# Mutations in a minibinder against a DUF302 domain-containing protein

The target was a DUF302 domain-containing protein from Actinomycetes.

Target sequence: MDVGIGTYTAMGFDEAVEATREALADRGFGILHEIDLTATLKKKIDKDIERVLILGACNPGFAGEAFDVSKEVALMLPCNVVVRESSGGCVIEAQNPALLAQVISGGLQDMADELSAQMRSMMKDLTR

Starting binder sequence: NPFLDELEARVDDLPEEDKTDARLLIQHLREFMERAEEAGPRASDELLRGLAKGFKATRPYFPDKQAEAREAFRDHLERIGAGDRAEEYLAILN

All structures and binding outcomes described here were computed predictions, and none was measured experimentally.

## Helix 4 and the margins of the contact face

Trial 1 examined D75A, and the predicted call was essentially no change in binding. The position lay on the binder's helix 4, where neither aspartate nor alanine kept up any contact with the target, which probably explains why removing the charge mattered so little. The starting design remained the running best.

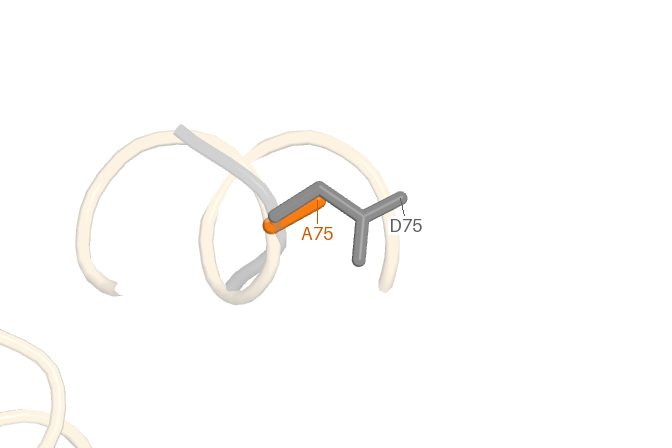
D75A, with the old side chain in gray and the new one in orange; target residues, blue in close-ups, are here too distant to be drawn. Only one of the repeated predictions is pictured each time, with dashes for its possible hydrogen bonds; some don't hold up in repeat predictions, and the text doesn't count them.

In trial 2, T20R with R35Q was predicted to weaken binding. On the binder's helix 2, T20 had only grazed target E93, whereas arginine formed salt bridges with target D2 and E93 and a hydrogen bond to the G4 backbone. Farther along the helix, the shorter Q35 gave up the hydrogen bond from R35 to the backbone of target T127, and binder D21 also lost touch with target V91. These losses may have outweighed the new charge pairs, although neither mutation was tested alone.

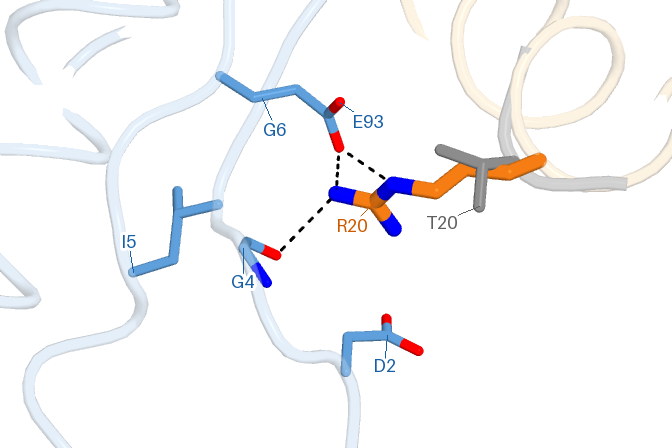
T20R beside target D2, G4 and E93.

Bearing Q27Y and P60N in trial 3, the binder was expected to hold the target less strongly. Tyrosine on helix 2 rested against target T7 in place of the glutamine's hydrogen bond to the G6 backbone. On helix 3, N60 made closer contact with target S87, but binder A57 lost its hold on that serine and binder Y61 traded packing against it for a hydrogen bond. The rearrangement around this target loop may have contributed to the loss.

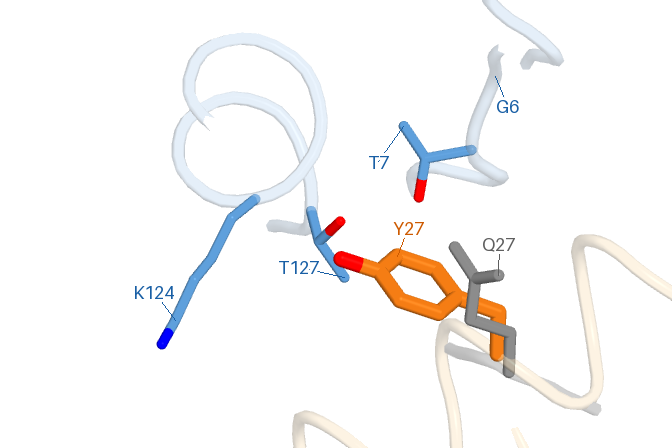
Q27Y with target G6, T7, K124 and T127.

Variant R35L, in trial 4, showed a predicted loss in affinity. Leucine has no side-chain donor to replace the arginine's hydrogen bond to the backbone of target T127, and it found no lasting contact of its own. Binder E31 also came away from T127, and binder Q27 lost its bond to target G6. This single mutation suggested that a long hydrogen-bond donor helped secure this end of helix 2.

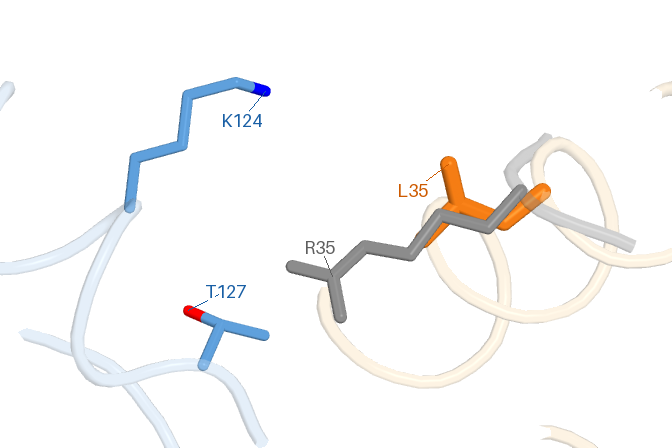
R35L near target K124 and T127.

## Helix 2 over the target's strands

In trial 5, L24R with A57V made for a far worse predicted binder. Binder L24 had lain across target strand residues G6, T7 and V91, while A57 on helix 3 had sat against target S87. The variant could not be placed reliably on the target, so its contacts were unknown. Burying a charge on the strands and crowding the loop with a branched side chain were both possible causes.

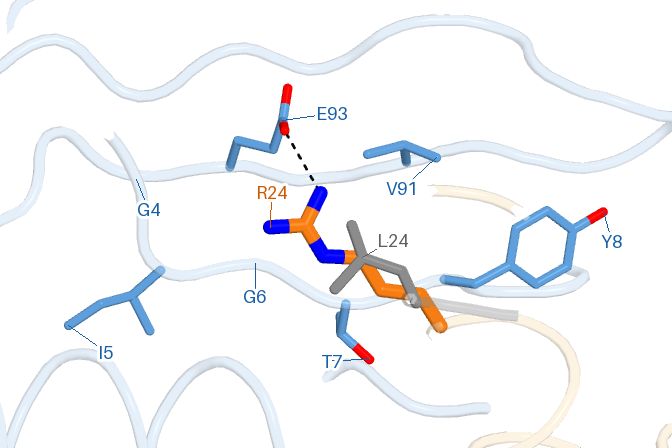
L24R among target G6, T7, Y8, V91 and E93.

Trial 6, D21S with F32Y, amounted to a large setback in predicted binding. Binder D21 had formed a salt bridge with target R84, a hydrogen bond to S86 and a contact with V91. Serine offered only a hydrogen bond to R84, and binder L24 also slipped off V91. Binder Y32 kept the phenylalanine's contacts with target T127 and R128 and added a bond to the R128 backbone. The missing charge pair was a plausible cause, but the tyrosine could have shared the blame.

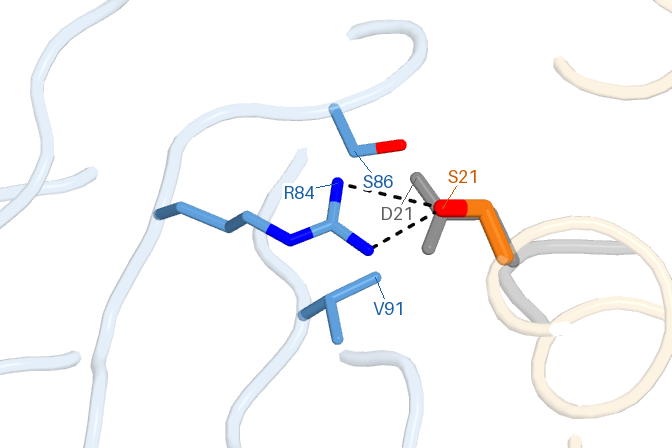
D21S with target R84, S86 and V91.

Trial 7 examined D21F alone, and the predicted call was sharply reduced binding. No dependable binding arrangement emerged. Phenylalanine can neither pair with the charge of target R84 nor accept the aspartate's hydrogen bond from S86, so a bulky nonpolar ring appeared ill suited to this polar site.

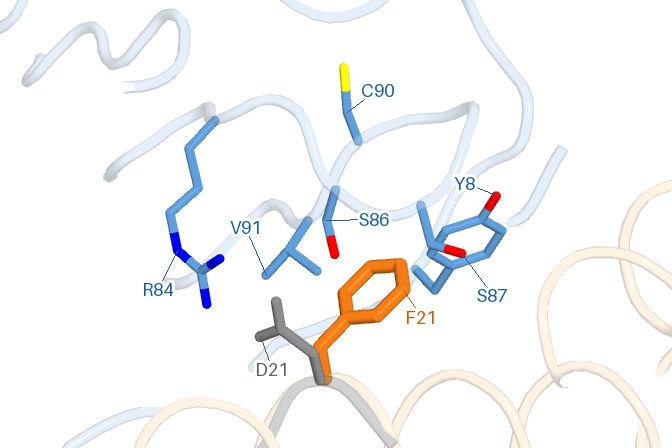
D21F, overlaid on the earlier design's pose, with target Y8, R84, S86 and V91.

In trial 8, D21L with L24G was predicted to weaken binding greatly. The position of the binder on the target became uncertain. Leucine is close to aspartate in shape but has no charge to offer target R84, while glycine removed the side chain that had covered target G6, T7 and V91 and may have loosened helix 2. Either mutation could have been damaging.

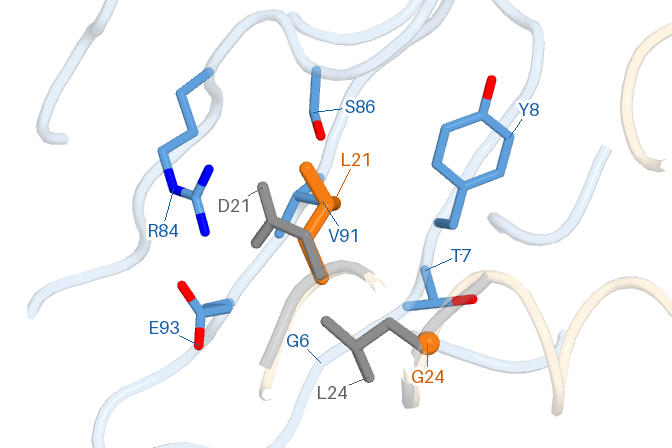
D21L and L24G, overlaid on the earlier design's pose, with target G6, T7, R84, S86 and V91.

Carrying D21F and R35D in trial 9, the binder was expected to bind far less strongly. Its placement was again too uncertain for contacts to be assigned. An aspartate side chain cannot donate the bond that binder R35 had made to the backbone of target T127. However, D21F alone had already produced a large loss, so any added cost of R35D could not be judged. The starting design was still the running best.

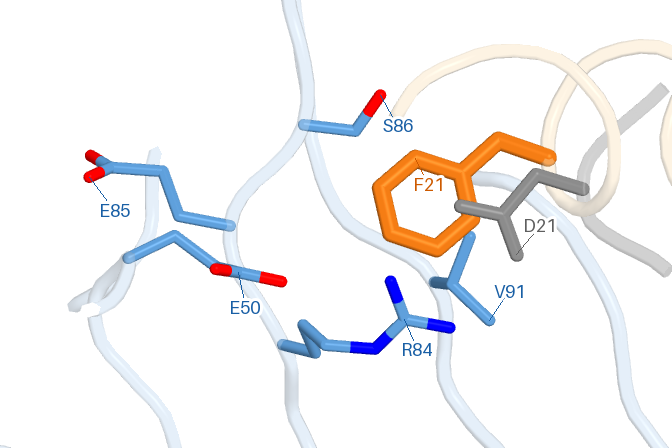
D21F near target E50, R84, E85, S86 and V91.

## Helices 2 and 3 around target Y8

The trial 10 variant, H28F with G50S, showed a predicted gain in affinity. Binder H28 on helix 2 had touched target Y8 and T127 and bonded to the Y8 backbone. Phenylalanine gave up that bond but spread across target Y8, T9, A10, T127 and R128. On helix 3, S50 just brushed target A10 and R128, where glycine had made no lasting contact.

Elsewhere, binder L24 reached target Y8, while binder Q27 lost its bond to G6 and binder E31 its contact with T127. Broader nonpolar packing by the ring was a reasonable explanation for the gain, although serine also suits a helix better than glycine and the effects were not separated. Both mutations were carried forward in the new running best.

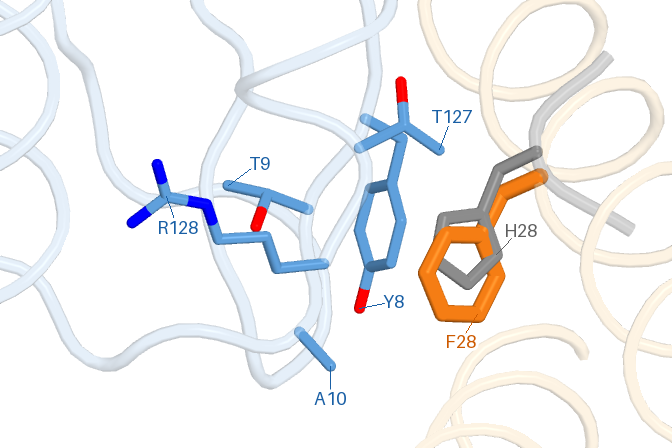
H28F with target Y8, T9, A10, T127 and R128.

In trial 11, D21M with F28Q made for a much poorer binder in the prediction. The complex had no reliable geometry. Methionine removed the charge facing target R84, and glutamine replaced the ring between target Y8 and T127 with a flexible polar group. Disturbing both regions together probably left helix 2 with too little support.

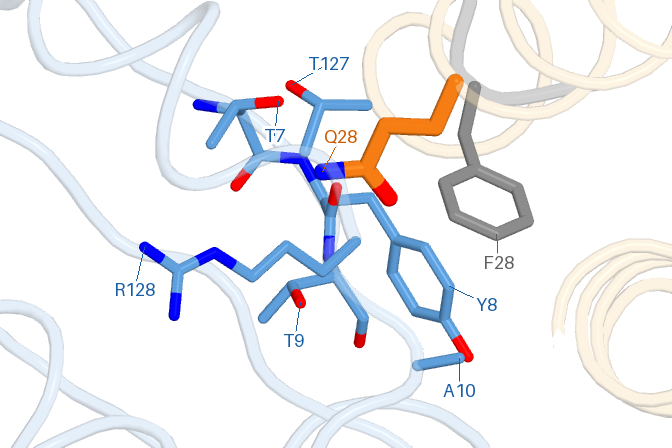
F28Q, overlaid on the earlier design's pose, with target Y8, T9, A10, T127 and R128.

Trial 12, L24I with K53A, was a large computed setback. Isoleucine still covered target G6, T7 and Y8 but no longer met V91. Binder D21 also lost V91, and binder F28 lost target T9 and A10. On helix 3, K53 had only skimmed target A10, and alanine lay just as lightly against Y8 and A10. Branching close to the backbone at position 24 may have shifted the seating of helix 2, though a cost from removing the lysine could not be excluded.

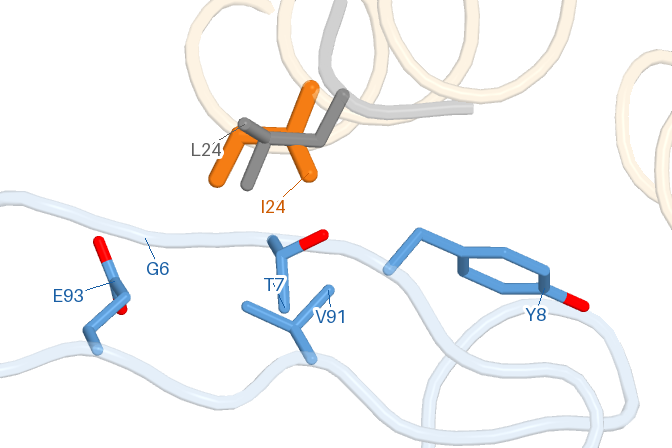
L24I with target G6, T7, Y8, V91 and E93.

Trial 13 examined L24Y with F28E, and the predicted call was greatly reduced binding. Tyrosine kept the leucine's contacts and added hydrogen bonds to target E93 and the G6 backbone, and binder E31 regained target T127. Glutamate at position 28 retained target Y8 and T127 but left T9, A10 and R128 uncovered. Exchanging the ring for a charge may have cost more than the new bonds returned, or the larger tyrosine may itself have fitted poorly.

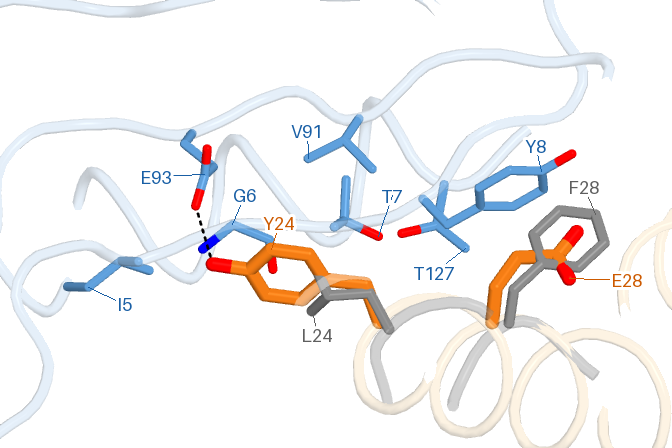
L24Y and F28E with target G6, T7, Y8, V91, E93 and T127.

In trial 14, E31T with A57M was predicted to weaken binding severely. In the running best, binder E31 on helix 2 formed a salt bridge with target K124, which threonine replaced with a contact to T127. Binder M57 preserved the alanine's contact and backbone hydrogen bond with target S87 and extended to Y8 and G88. The lost charge pair, extra bulk beside the loop, or both may have been responsible.

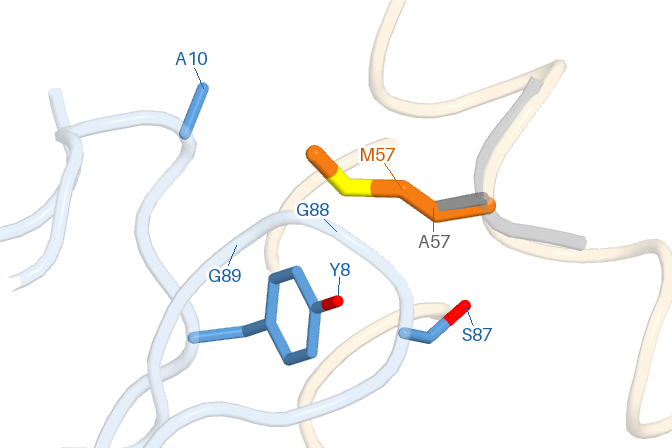
A57M beside target Y8, S87 and G88.

With K53V and A57L in trial 15, the binder was modelled as binding much less strongly. Valine lost the lysine's faint contact with target A10. Leucine, like methionine, kept the backbone bond to target S87 and reached Y8 and G88, while binder E31 gained contact with T127. The contacts did not explain so large a loss. Crowding at position 57 and the weak helix preference of valine were possible factors.

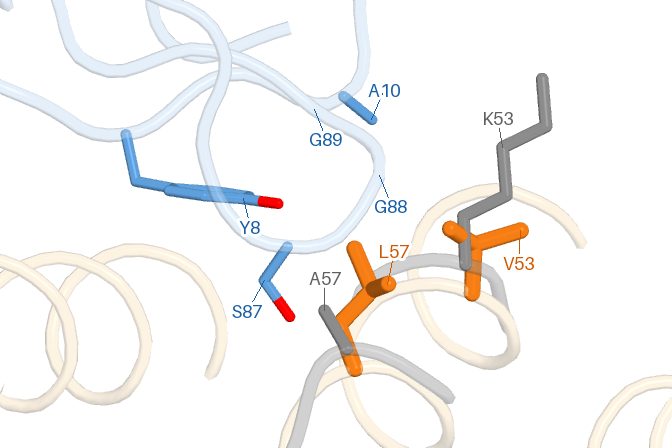
A57L and K53V with target Y8, A10, S87 and G88.

## The ends of the helix 2 contact face

The trial 16 variant, F32Y with K53Q, showed a loss in predicted affinity. Tyrosine lay against target T127 and R128 as phenylalanine had, and glutamine grazed target A10 as lysine had. These nearly identical contacts offered no explanation, and the trial 10 design remained the running best.

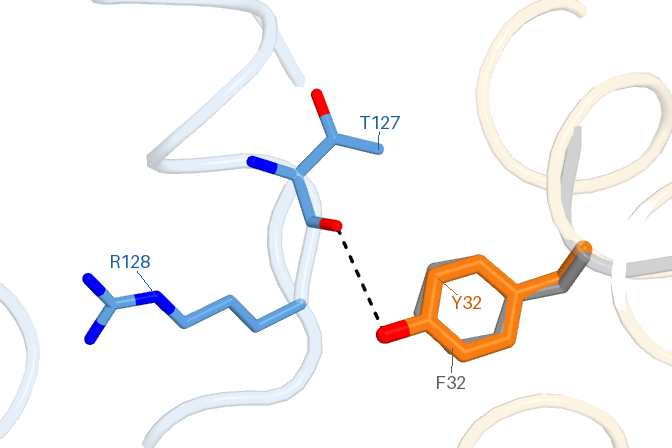
F32Y beside target T127 and R128.

In trial 17, F32I made for a better predicted binder. Isoleucine kept contact with target T127 but let go of R128. Around it, binder E31 settled against T127 and binder R35 gained a hydrogen bond to the backbone of target K124, while target Y8 gained a contact from binder A57 and lost that from L24. The smaller aliphatic side chain may have let this end of helix 2 sit more snugly than an aromatic ring allowed. F32I joined H28F and G50S in the running best.

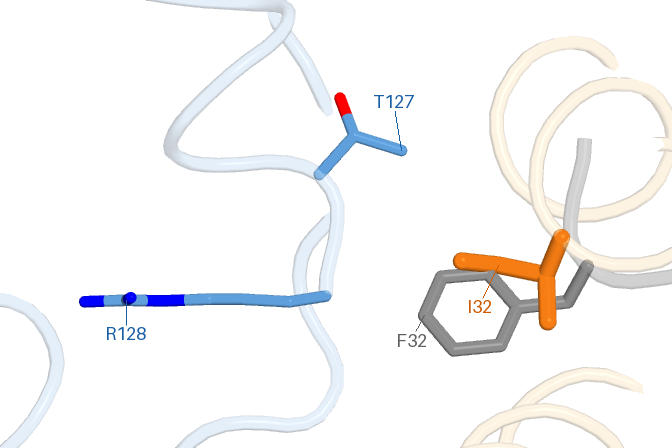
F32I beside target T127 and R128.

Trial 18, D21T, was a setback for predicted binding. Threonine formed a hydrogen bond with target R84 and touched V91, but the salt bridge and the bond to S86 were gone. Binder L24 lost V91, binder A57 lost its backbone bond to target S87, and binder Y61 exchanged packing against S87 for a hydrogen bond. In line with every other replacement of D21, a neutral side chain seemed unable to stand in for the carboxylate. The mutation was not kept.

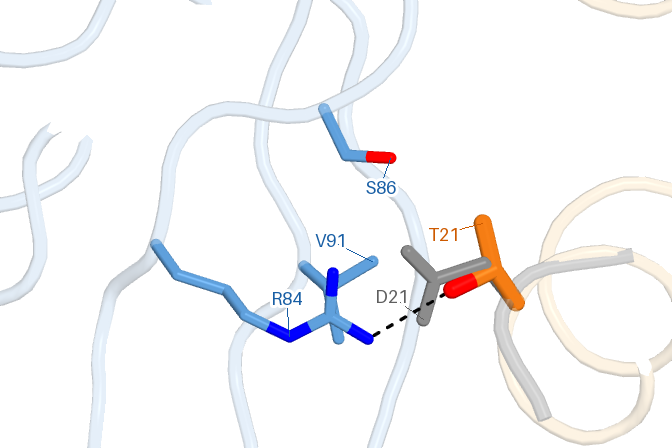
D21T with target R84, S86 and V91.

## The interface as a whole

The best design overall came from trial 17 and carried H28F, F32I and G50S. It was predicted to bind far better than the starting design, and its interface was modelled with confidence.

Final binder sequence: NPFLDELEARVDDLPEEDKTDARLLIQFLREIMERAEEAGPRASDELLRSLAKGFKATRPYFPDKQAEAREAFRDHLERIGAGDRAEEYLAILN

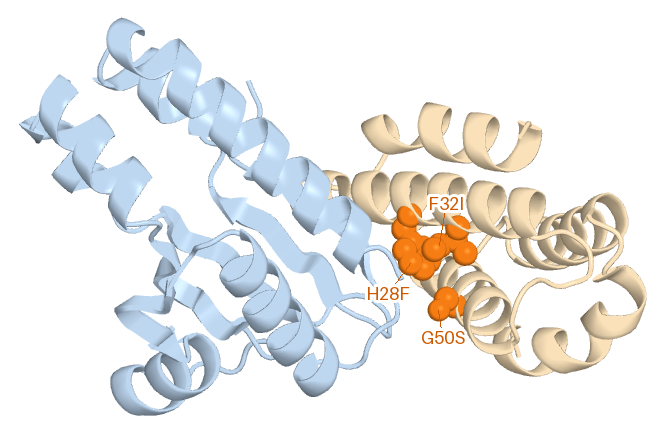
The final complex, with the target in pale blue, the binder in pale orange and the side chains that differ from the start as orange spheres.

The predictions favored a binder whose helix 2 had a nonpolar center held between polar anchors. At one end, position 21 called for aspartate to engage target R84 and S86. At the other, arginine at position 35 bonded to the backbone of target K124 and T127. Between them, the preferred side chains were leucine at 24 over target G6, T7 and V91, phenylalanine at 28 spanning target Y8, T9, T127 and R128, and isoleucine at 32 against T127. Binder L25 and E31 added contacts with target Y8 and T127, respectively. On helix 3, the favored design kept a small alanine at 57 beside target S87, lysine at 53 against A10, and tyrosine at 61 bonded to S86.

Single mutations supported the preferences at binder positions 21, 32 and 35. The others rested on paired mutations, apart from L25 and Y61, which were never varied. Within those limits, the predictions argued against neutralizing D21, shortening R35, reshaping L24, placing glutamine or glutamate at 28, replacing K53 or enlarging A57. They also gave no reason to pursue extra contacts for their own sake, since variants that gained salt bridges or hydrogen bonds while disturbing these positions were still predicted to bind more weakly.